The target is 2-oxo-4-hydroxy-4-carboxy-5-ureidoimidazoline decarboxylase from peanut, Arachis hypogaea, or possibly one domain of it.

Target sequence: MIDTSPFSSLDHATSFARQLWFKESCIQSWLDAFSGQSHVYRAISHAPGSMMREMLQWDRKYRAKFGFEFRTSTETWCSQEILDEVKSRYENTLVVELDIAAWEEFKLIAHGLERLWDSKKDSDFVLFI

The site is mostly helical. It runs from target V95 and L98, past the acidic D99 and E105 and the aromatic W103 and F106, to L113, W117 and K120. Target F34 and F68 lie alongside.

The binder is an 81-residue miniprotein with three helices, starting from this sequence: SEEEEEEEFEEFLRRYRRAIKERIKTDKSYIEKYKERYEMAKILIEIAEALLKEDPDNKALRRALRRLKARMDVFKEFVGQ

The predicted pose of the binder on its target:
Amino acid sequence: MIDTSPFSSLDHATSFARQLWFKESCIQSWLDAFSGQSHVYRAISHAPGSMMREMLQWDRKYRAKFGFEFRTSTETWCSQEILDEVKSRYENTLVVELDIAAWEEFKLIAHGLERLWDSKKDSDFVLFI
Amino acid sequence: SEEEEEEEFEEFLRRYRRAIKERIKTDKSYIEKYKERYEMAKILIEIAEALLKEDPDNKALRRALRRLKARMDVFKEFVGQ
């Protein structure tokens, strides 16, 4: 029982908590996409103030240019990577971006199904409810 | 609302179909990409259906299955050529 505790030192406990926080954010991302909610807005709400404002501005620009919500399958610990991605994809033509956006949502669904499949043996849907 | 969400998805798919046609006109080798996506969609649909048998009241899973089938129908148009 003692060797099952990842909190044997303060450094490990701190690192473990950070990993859980980011992992839980990523888990929530695909759950949102799976259930039809915007996981990008959830990531924006956790960003530092100035970054949050910039992400909202780029989300609005993206929506205005392409006519649909920015979606990404990138599982990332860093809001800056999401910001860099929307800036990069903003430069695409509509034809290219429709193809990318469709593929990103497809990958989010695939991710969710893979996680469900891996956990379905004797376990319940802990991550979904 | 779920109705608004469904309408937005259907409009996205209509635009996506047009985009696929335009990309294939530009370069016919893109057909192979959409064949691969079609085959992957078939596999994911089988997985989703198996999961739904064990949890038939799962709304999110039903939504995912519906969206996978709709995507497969889009790809099917270009695979059968």
């Amino acid at each position: 029982m003692i060797d099952t505790s990842p909190f044997s030192s303060l450094d490990h406990a701190t690192s473990f908590a950070r990993q859980l926080w980011f992992k839980e954010s990523c888990i929530q991302s695909w759950l949102d996409a799976f259930s039809g909610q915007s996981h990008v807005y959830r990531a924006i709400s956790h960003a530092p103030g100035s970054m949050m404002r910039e992400m909202l501005q780029w989300d609005r620009k993206y929506r205005a240019k392409f006519g649909f919500e920015f979606r990404t399958s990138t599982e990332t610990w860093c809001s800056q990577e999401i910001l860099d991605e929307v800036k990069s994809r903003y430069e695409n033509t509509l034809v290219v971006e429709l193809d990318i956006a469709a593929w990103e949502e497809f990958k989010l669904i695939a991710h969710g199904l893979e996680r469900l499949w891996d956990s379905k043996k004797d376990s319940d849907f802990v991550l979904f409810i | 609302s779920e109705e608004e969400e469904e309408e937005e998805f259907e409009e996205f798919l209509r635009r996506y179909r047009r985009a696929i046609k335009e990309r294939i006109k530009t370069d016919k080798s893109y057909i192979e990409k959409y064949k691969e996506r079609y085959e992957m969609a078939k596999i994911l649909i089988e997985i989703a259906e198996a999961l739904l048998k064990e949890d038939p009241d799962n709304k999110a899973l039903r939504r995912a299955l519906r969206r996978l089938k709709a995507r497969m129908d889009v790809f099917k148009e270009f695979v059968g050529q």

All structures and outcomes here come from computer predictions, not measurements.

## Variant 1: E5R/E54V

There is reason to expect that E5R/E54V weakens binding. Binder E54, on helix 2, forms a salt bridge with target K120, which the uncharged valine only grazes. Position 5, on helix 1, loses its faint contact with target S35 and G36. The broken bridge is a plausible cost, though the two mutations cannot be separated.

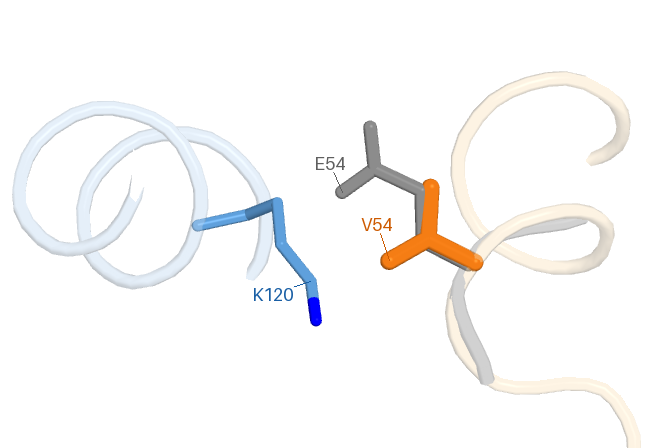
E54V near target K120, with the old binder overlaid on the new pose; old side chains are gray, new ones orange and target residues blue. In every panel, a dashed line is a polar contact in that particular model; only those that persist from model to model count as bonds in the text.

## Variant 2: F12V/R71L

The binder bearing F12V/R71L is predicted to stick far worse than the best design so far. On helix 1, binder F12 nestles against target F68, L98, A101 and A102, a nonpolar patch that valine hardly reaches. On helix 3, leucine gives up binder R71's salt bridge to target E105 and hydrogen bond to the A102 backbone. The pose shifts, perhaps because two helices lose contacts at once.

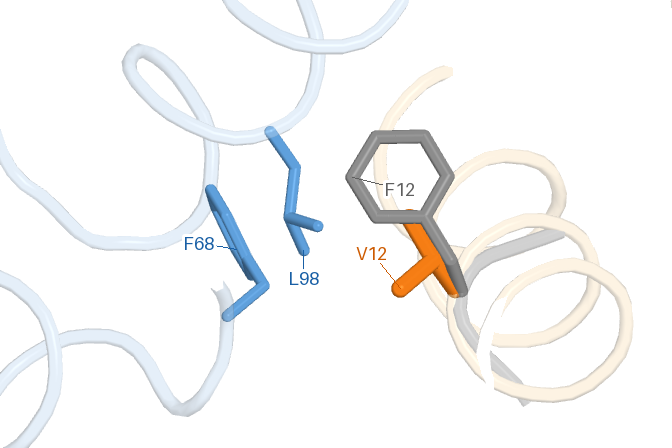
F12V near target F68 and L98, with the old binder overlaid on the new pose.

## Variant 3: R15K/D55S

R15K/D55S makes the modelled binder bind less well. Lysine keeps binder R15's charge and its contact with target L98, but loses the hydrogen bond to the target's F66 backbone. Binder loop position 55 has no steady contact before or after, so arginine's longer reach may be what is missed.

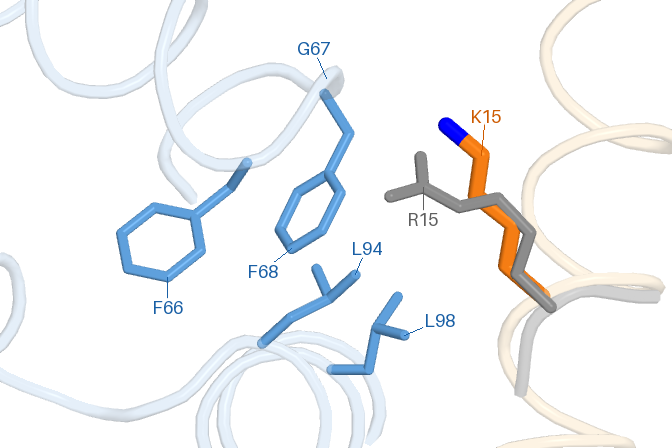
R15K beside target F66, G67, F68, L94 and L98.

## Variant 4: A48Q/L61V

We can expect A48Q/L61V to make binding much weaker. Binder A48, on helix 2, sits against target L113, where a larger, polar glutamine may not fit. Binder L61, on helix 3, only brushes target F34, L113 and L116. The variant cannot be placed reliably on the target, so its new contacts are unknown.

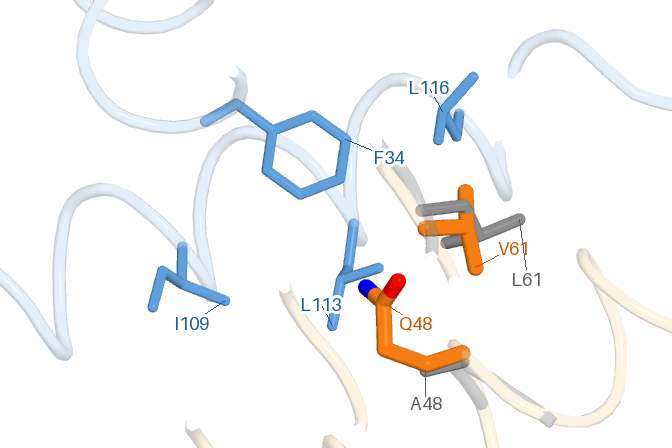
A48Q/L61V overlaid on the earlier pose, near target F34, I109, L113 and L116.

## Variant 5: I47V/A64P

With I47V/A64P, the binder is predicted to hold on far worse, and no dependable pose emerges. Valine shortens a side chain that rests on target W117. Proline replaces an alanine lying against target F34 and, lacking a backbone hydrogen to donate, could distort the binder's helix 3.

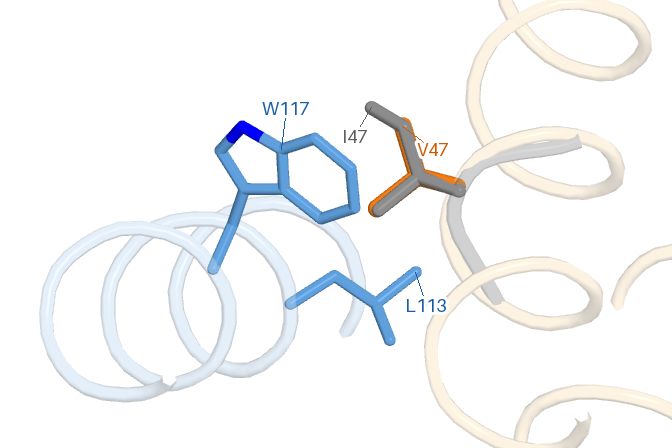
I47V overlaid on the earlier pose, near target L113 and W117.

## Variant 6: E5Q/Y16F

E5Q/Y16F brings a large drop in predicted binding and leaves the pose uncertain. Binder Y16 lies against target L98, D99 and A102 and hydrogen-bonds to D99, which phenylalanine cannot do. Binder E5 hardly meets the target. Both mutations are chemically mild, and the known contacts do not explain so large an effect.

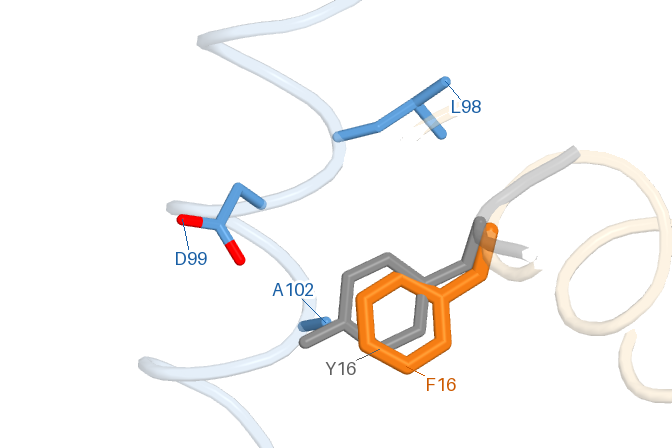
Y16F overlaid on the earlier pose, near target L98, D99 and A102.

## Variant 7: E5P/A19V

There is reason to expect much weaker binding from E5P/A19V, which also lacks a reliable pose. Valine adds bulk where binder A19 meets target V95 and L98, while proline may disturb the start of helix 1. This pair alone cannot tell us which matters.

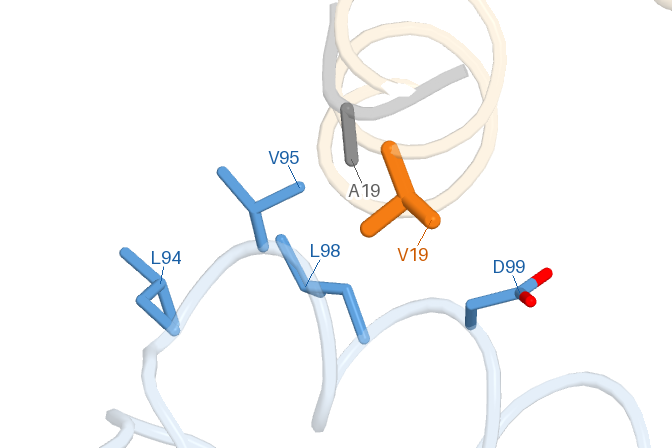
A19V overlaid on the earlier pose, near target L94, V95, L98 and D99.

## Variant 8: R23L/A41N

The binder bearing R23L/A41N is predicted to stick better, and becomes the best design so far. Binder R23 contacts target V95 and forms a salt bridge with D99; leucine simply rests against both. Binder position 41 touches target F106 before and after, while Y16 loses its hydrogen bond to target D99. Binder K33 and R37 already pair with that aspartate, so a third positive charge may be worth less than nonpolar packing.

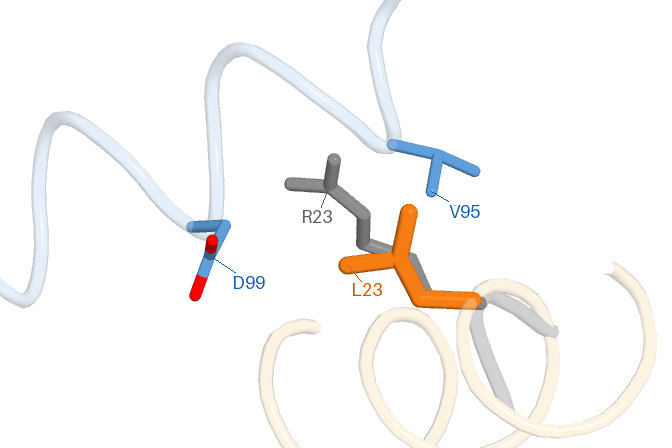
R23L near target V95 and D99, with the old binder overlaid on the new pose.

## Variant 9: E5S/L61T

Adding E5S/L61T makes modelled binding far poorer, with no trustworthy pose. Binder E5 only grazes target G36, and L61 only grazes target L113 and L116, so direct contacts explain little. Both variants that shorten L61 fare badly, hinting that it supports the binder's own fold, though neither changes it alone.

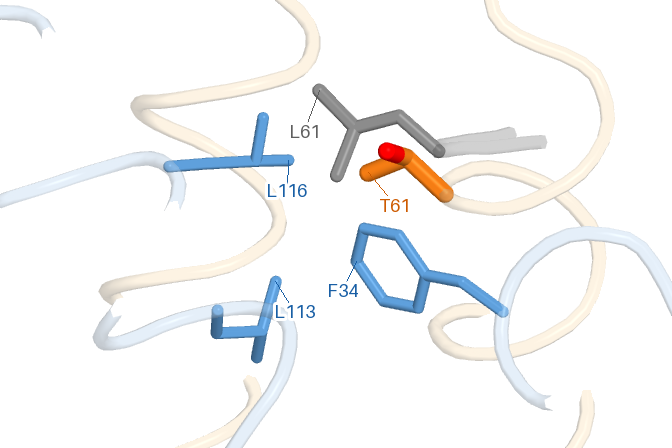
L61T overlaid on the earlier pose, near target F34, L113 and L116.

## Variant 10: A19G/E54M

We can expect A19G/E54M to weaken binding greatly. Glycine at binder position 19 loses target L98 and scarcely reaches V95, and nearby binder E22 and L23 lose contacts too. M54 lies against target K120, as the glutamate did, and adds W117, while binder D55 gains a salt bridge to K120. Since that end gains contacts, the likelier cause is glycine, which removes packing and tends to loosen helices.

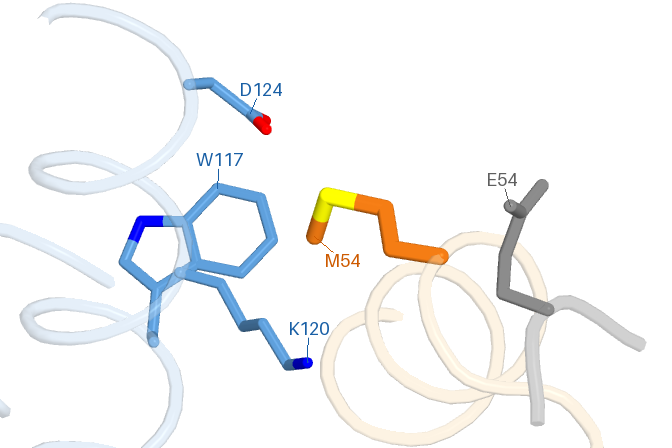
E54M beside target W117, K120 and D124.

## Variant 11: M40R/L44A

The binder with M40R/L44A is predicted to hold the target better, and both mutations are carried forward. On helix 2, arginine keeps methionine's contacts with target W103 and F106, and its flat, charged tip generally suits aromatic rings. Alanine retains target F106 but gives up A110 and L113. Binder R63 gains a hydrogen bond to the target's S35 backbone, so the smaller residue may let the helices settle differently. Neither mutation can be credited alone.

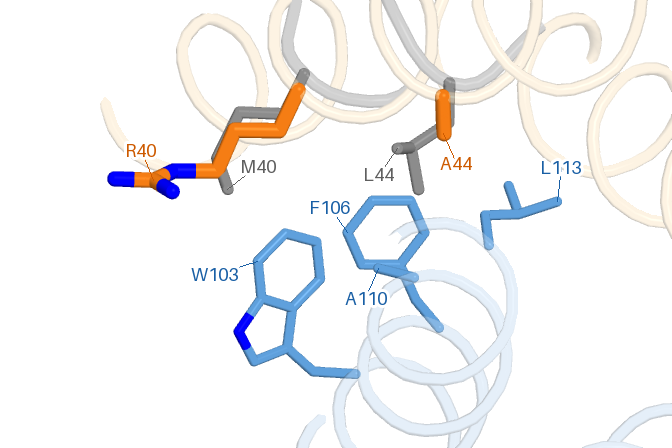
M40R/L44A beside target W103, F106, A110 and L113.

## Variant 12: N41A/R71Y

N41A/R71Y improves predicted binding, making this the best design so far. Binder position 41 returns to alanine, still against target F106. Tyrosine gives up binder R71's salt bridge and backbone hydrogen bond, but lies across target A102, E105 and F106 and hydrogen-bonds to E105. A ring with a hydroxyl plausibly suits this mixed surface. Binder Y16 also regains its hydrogen bond to target D99, and I47 reaches target L113.

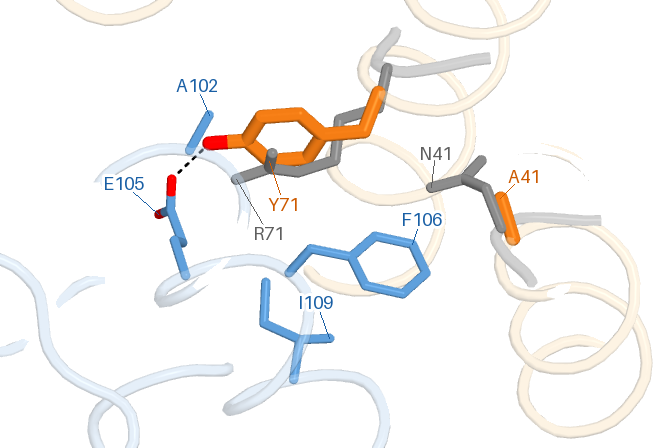
R71Y and N41A beside target A102, E105, F106 and I109.

## Variant 13: Y16V/L23V

There is reason to expect that Y16V/L23V leaves binding about the same, and it is not carried forward. Binder V16 keeps target L98 and A102 but loses D99, and V23 only skims target V95. The tyrosine's hydrogen bond therefore looks dispensable here, which cautions against blaming its loss for variant 6.

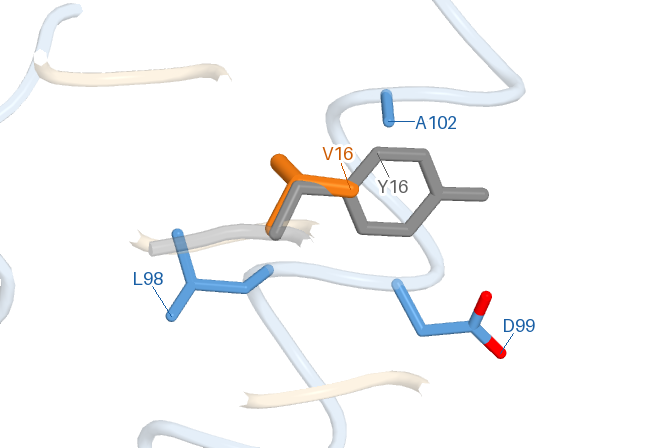
Y16V beside target L98, D99 and A102.

## Variant 14: L23S/Y71I

The binder bearing L23S/Y71I is predicted to stick about as well as the best design so far, which stays in place. Serine hardly reaches target V95, and isoleucine keeps only target F106. Binder F9 picks up target E105 and A44 regains target F106, perhaps offsetting the losses. Since position 71 tolerates an aliphatic residue here, F12V becomes the stronger suspect in variant 2.

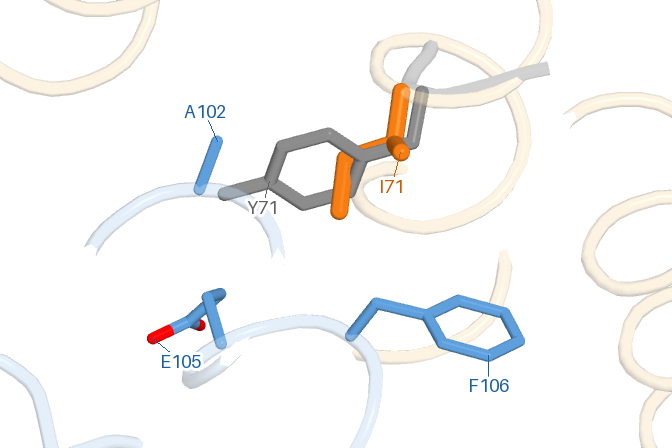
Y71I beside target A102, E105 and F106.

## Variant 15: K33L/R37N

K33L/R37N makes no clear difference to modelled binding and is not kept. Both binder positions, on helix 2, lose their salt bridges to target D99, although N37 still touches target W103. Such bridges may contribute little because water competes for the charges.

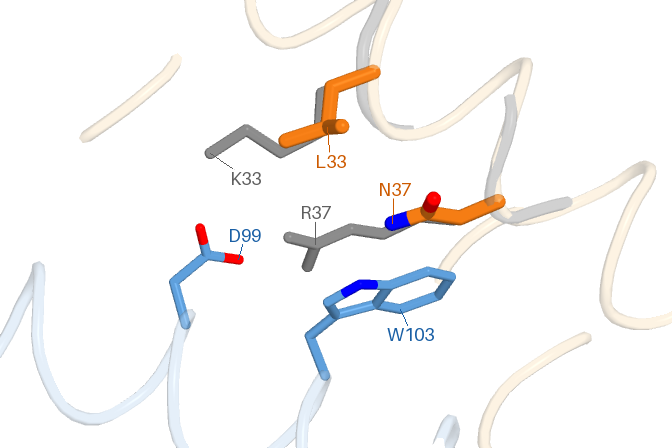
R37N and K33L beside target D99 and W103.

## Variant 16: Y16H/A19V

We can expect Y16H/A19V to leave binding much as it is, and it is not kept either. Binder H16 retains target L98 and A102 but loses D99, as does binder K33. V19 meets target V95 and L98 just as alanine does. Valine thus fits in this background, pointing toward E5P in variant 7.

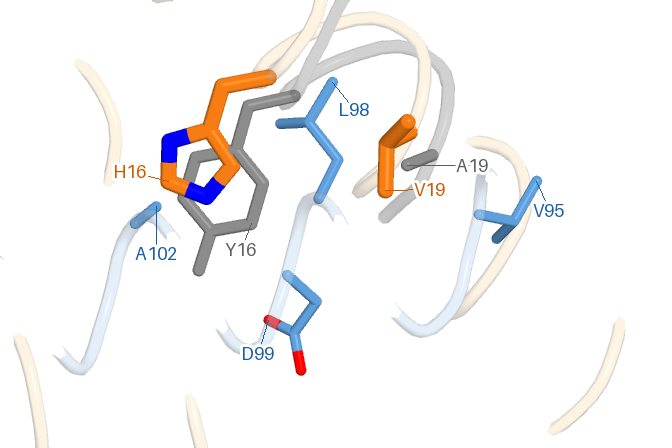
Y16H/A19V beside target V95, L98, D99 and A102.

## What this target wants

The best design overall is variant 12, which differs from the start by R23L/M40R/L44A/R71Y. It is predicted to bind far better, with a confidently modelled interface.

Final sequence: SEEEEEEEFEEFLRRYRRAIKELIKTDKSYIEKYKERYERAKIAIEIAEALLKEDPDNKALRRALRRLKAYMDVFKEFVGQ

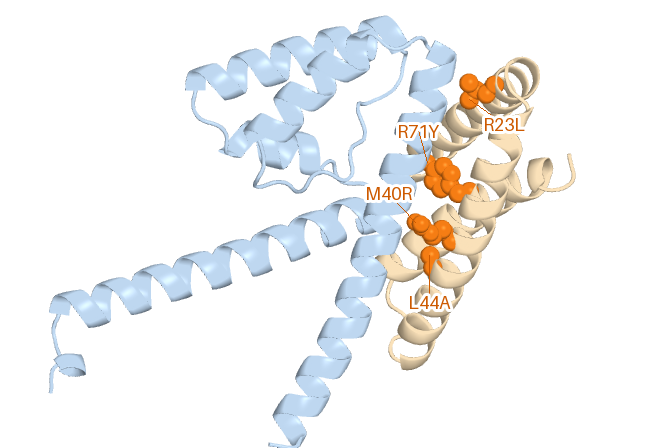
The final complex, with the target pale blue, the binder pale orange and side chains that differ from the start as orange spheres.

The predictions favor covering the target's nonpolar patches with all three helices. Binder helix 1 does best with a large aromatic at 12 against target F68 and L98, arginine at 15 reaching the target backbone, and alanine or valine at 19 against target V95. Helix 2 favors R40 together with a small A44, near target W103 and F106, followed by I47, A48 and L51 along target L113 and W117. Helix 3 offers A64 to target F34, L68 to target F106 and I109, and tyrosine or isoleucine at 71 to target F106.

Polar contacts with target D99 appear negotiable, and binder positions 16 and 23 accept several side chains in the final design. The predictions argue against prolines or glycine within the helices, shrinking binder F12 or L61, and enlarging A48. They also suggest keeping binder E5 and E54, since every variant that changes either fares worse. All of these lessons rest on paired mutations, so each single position's role remains an inference.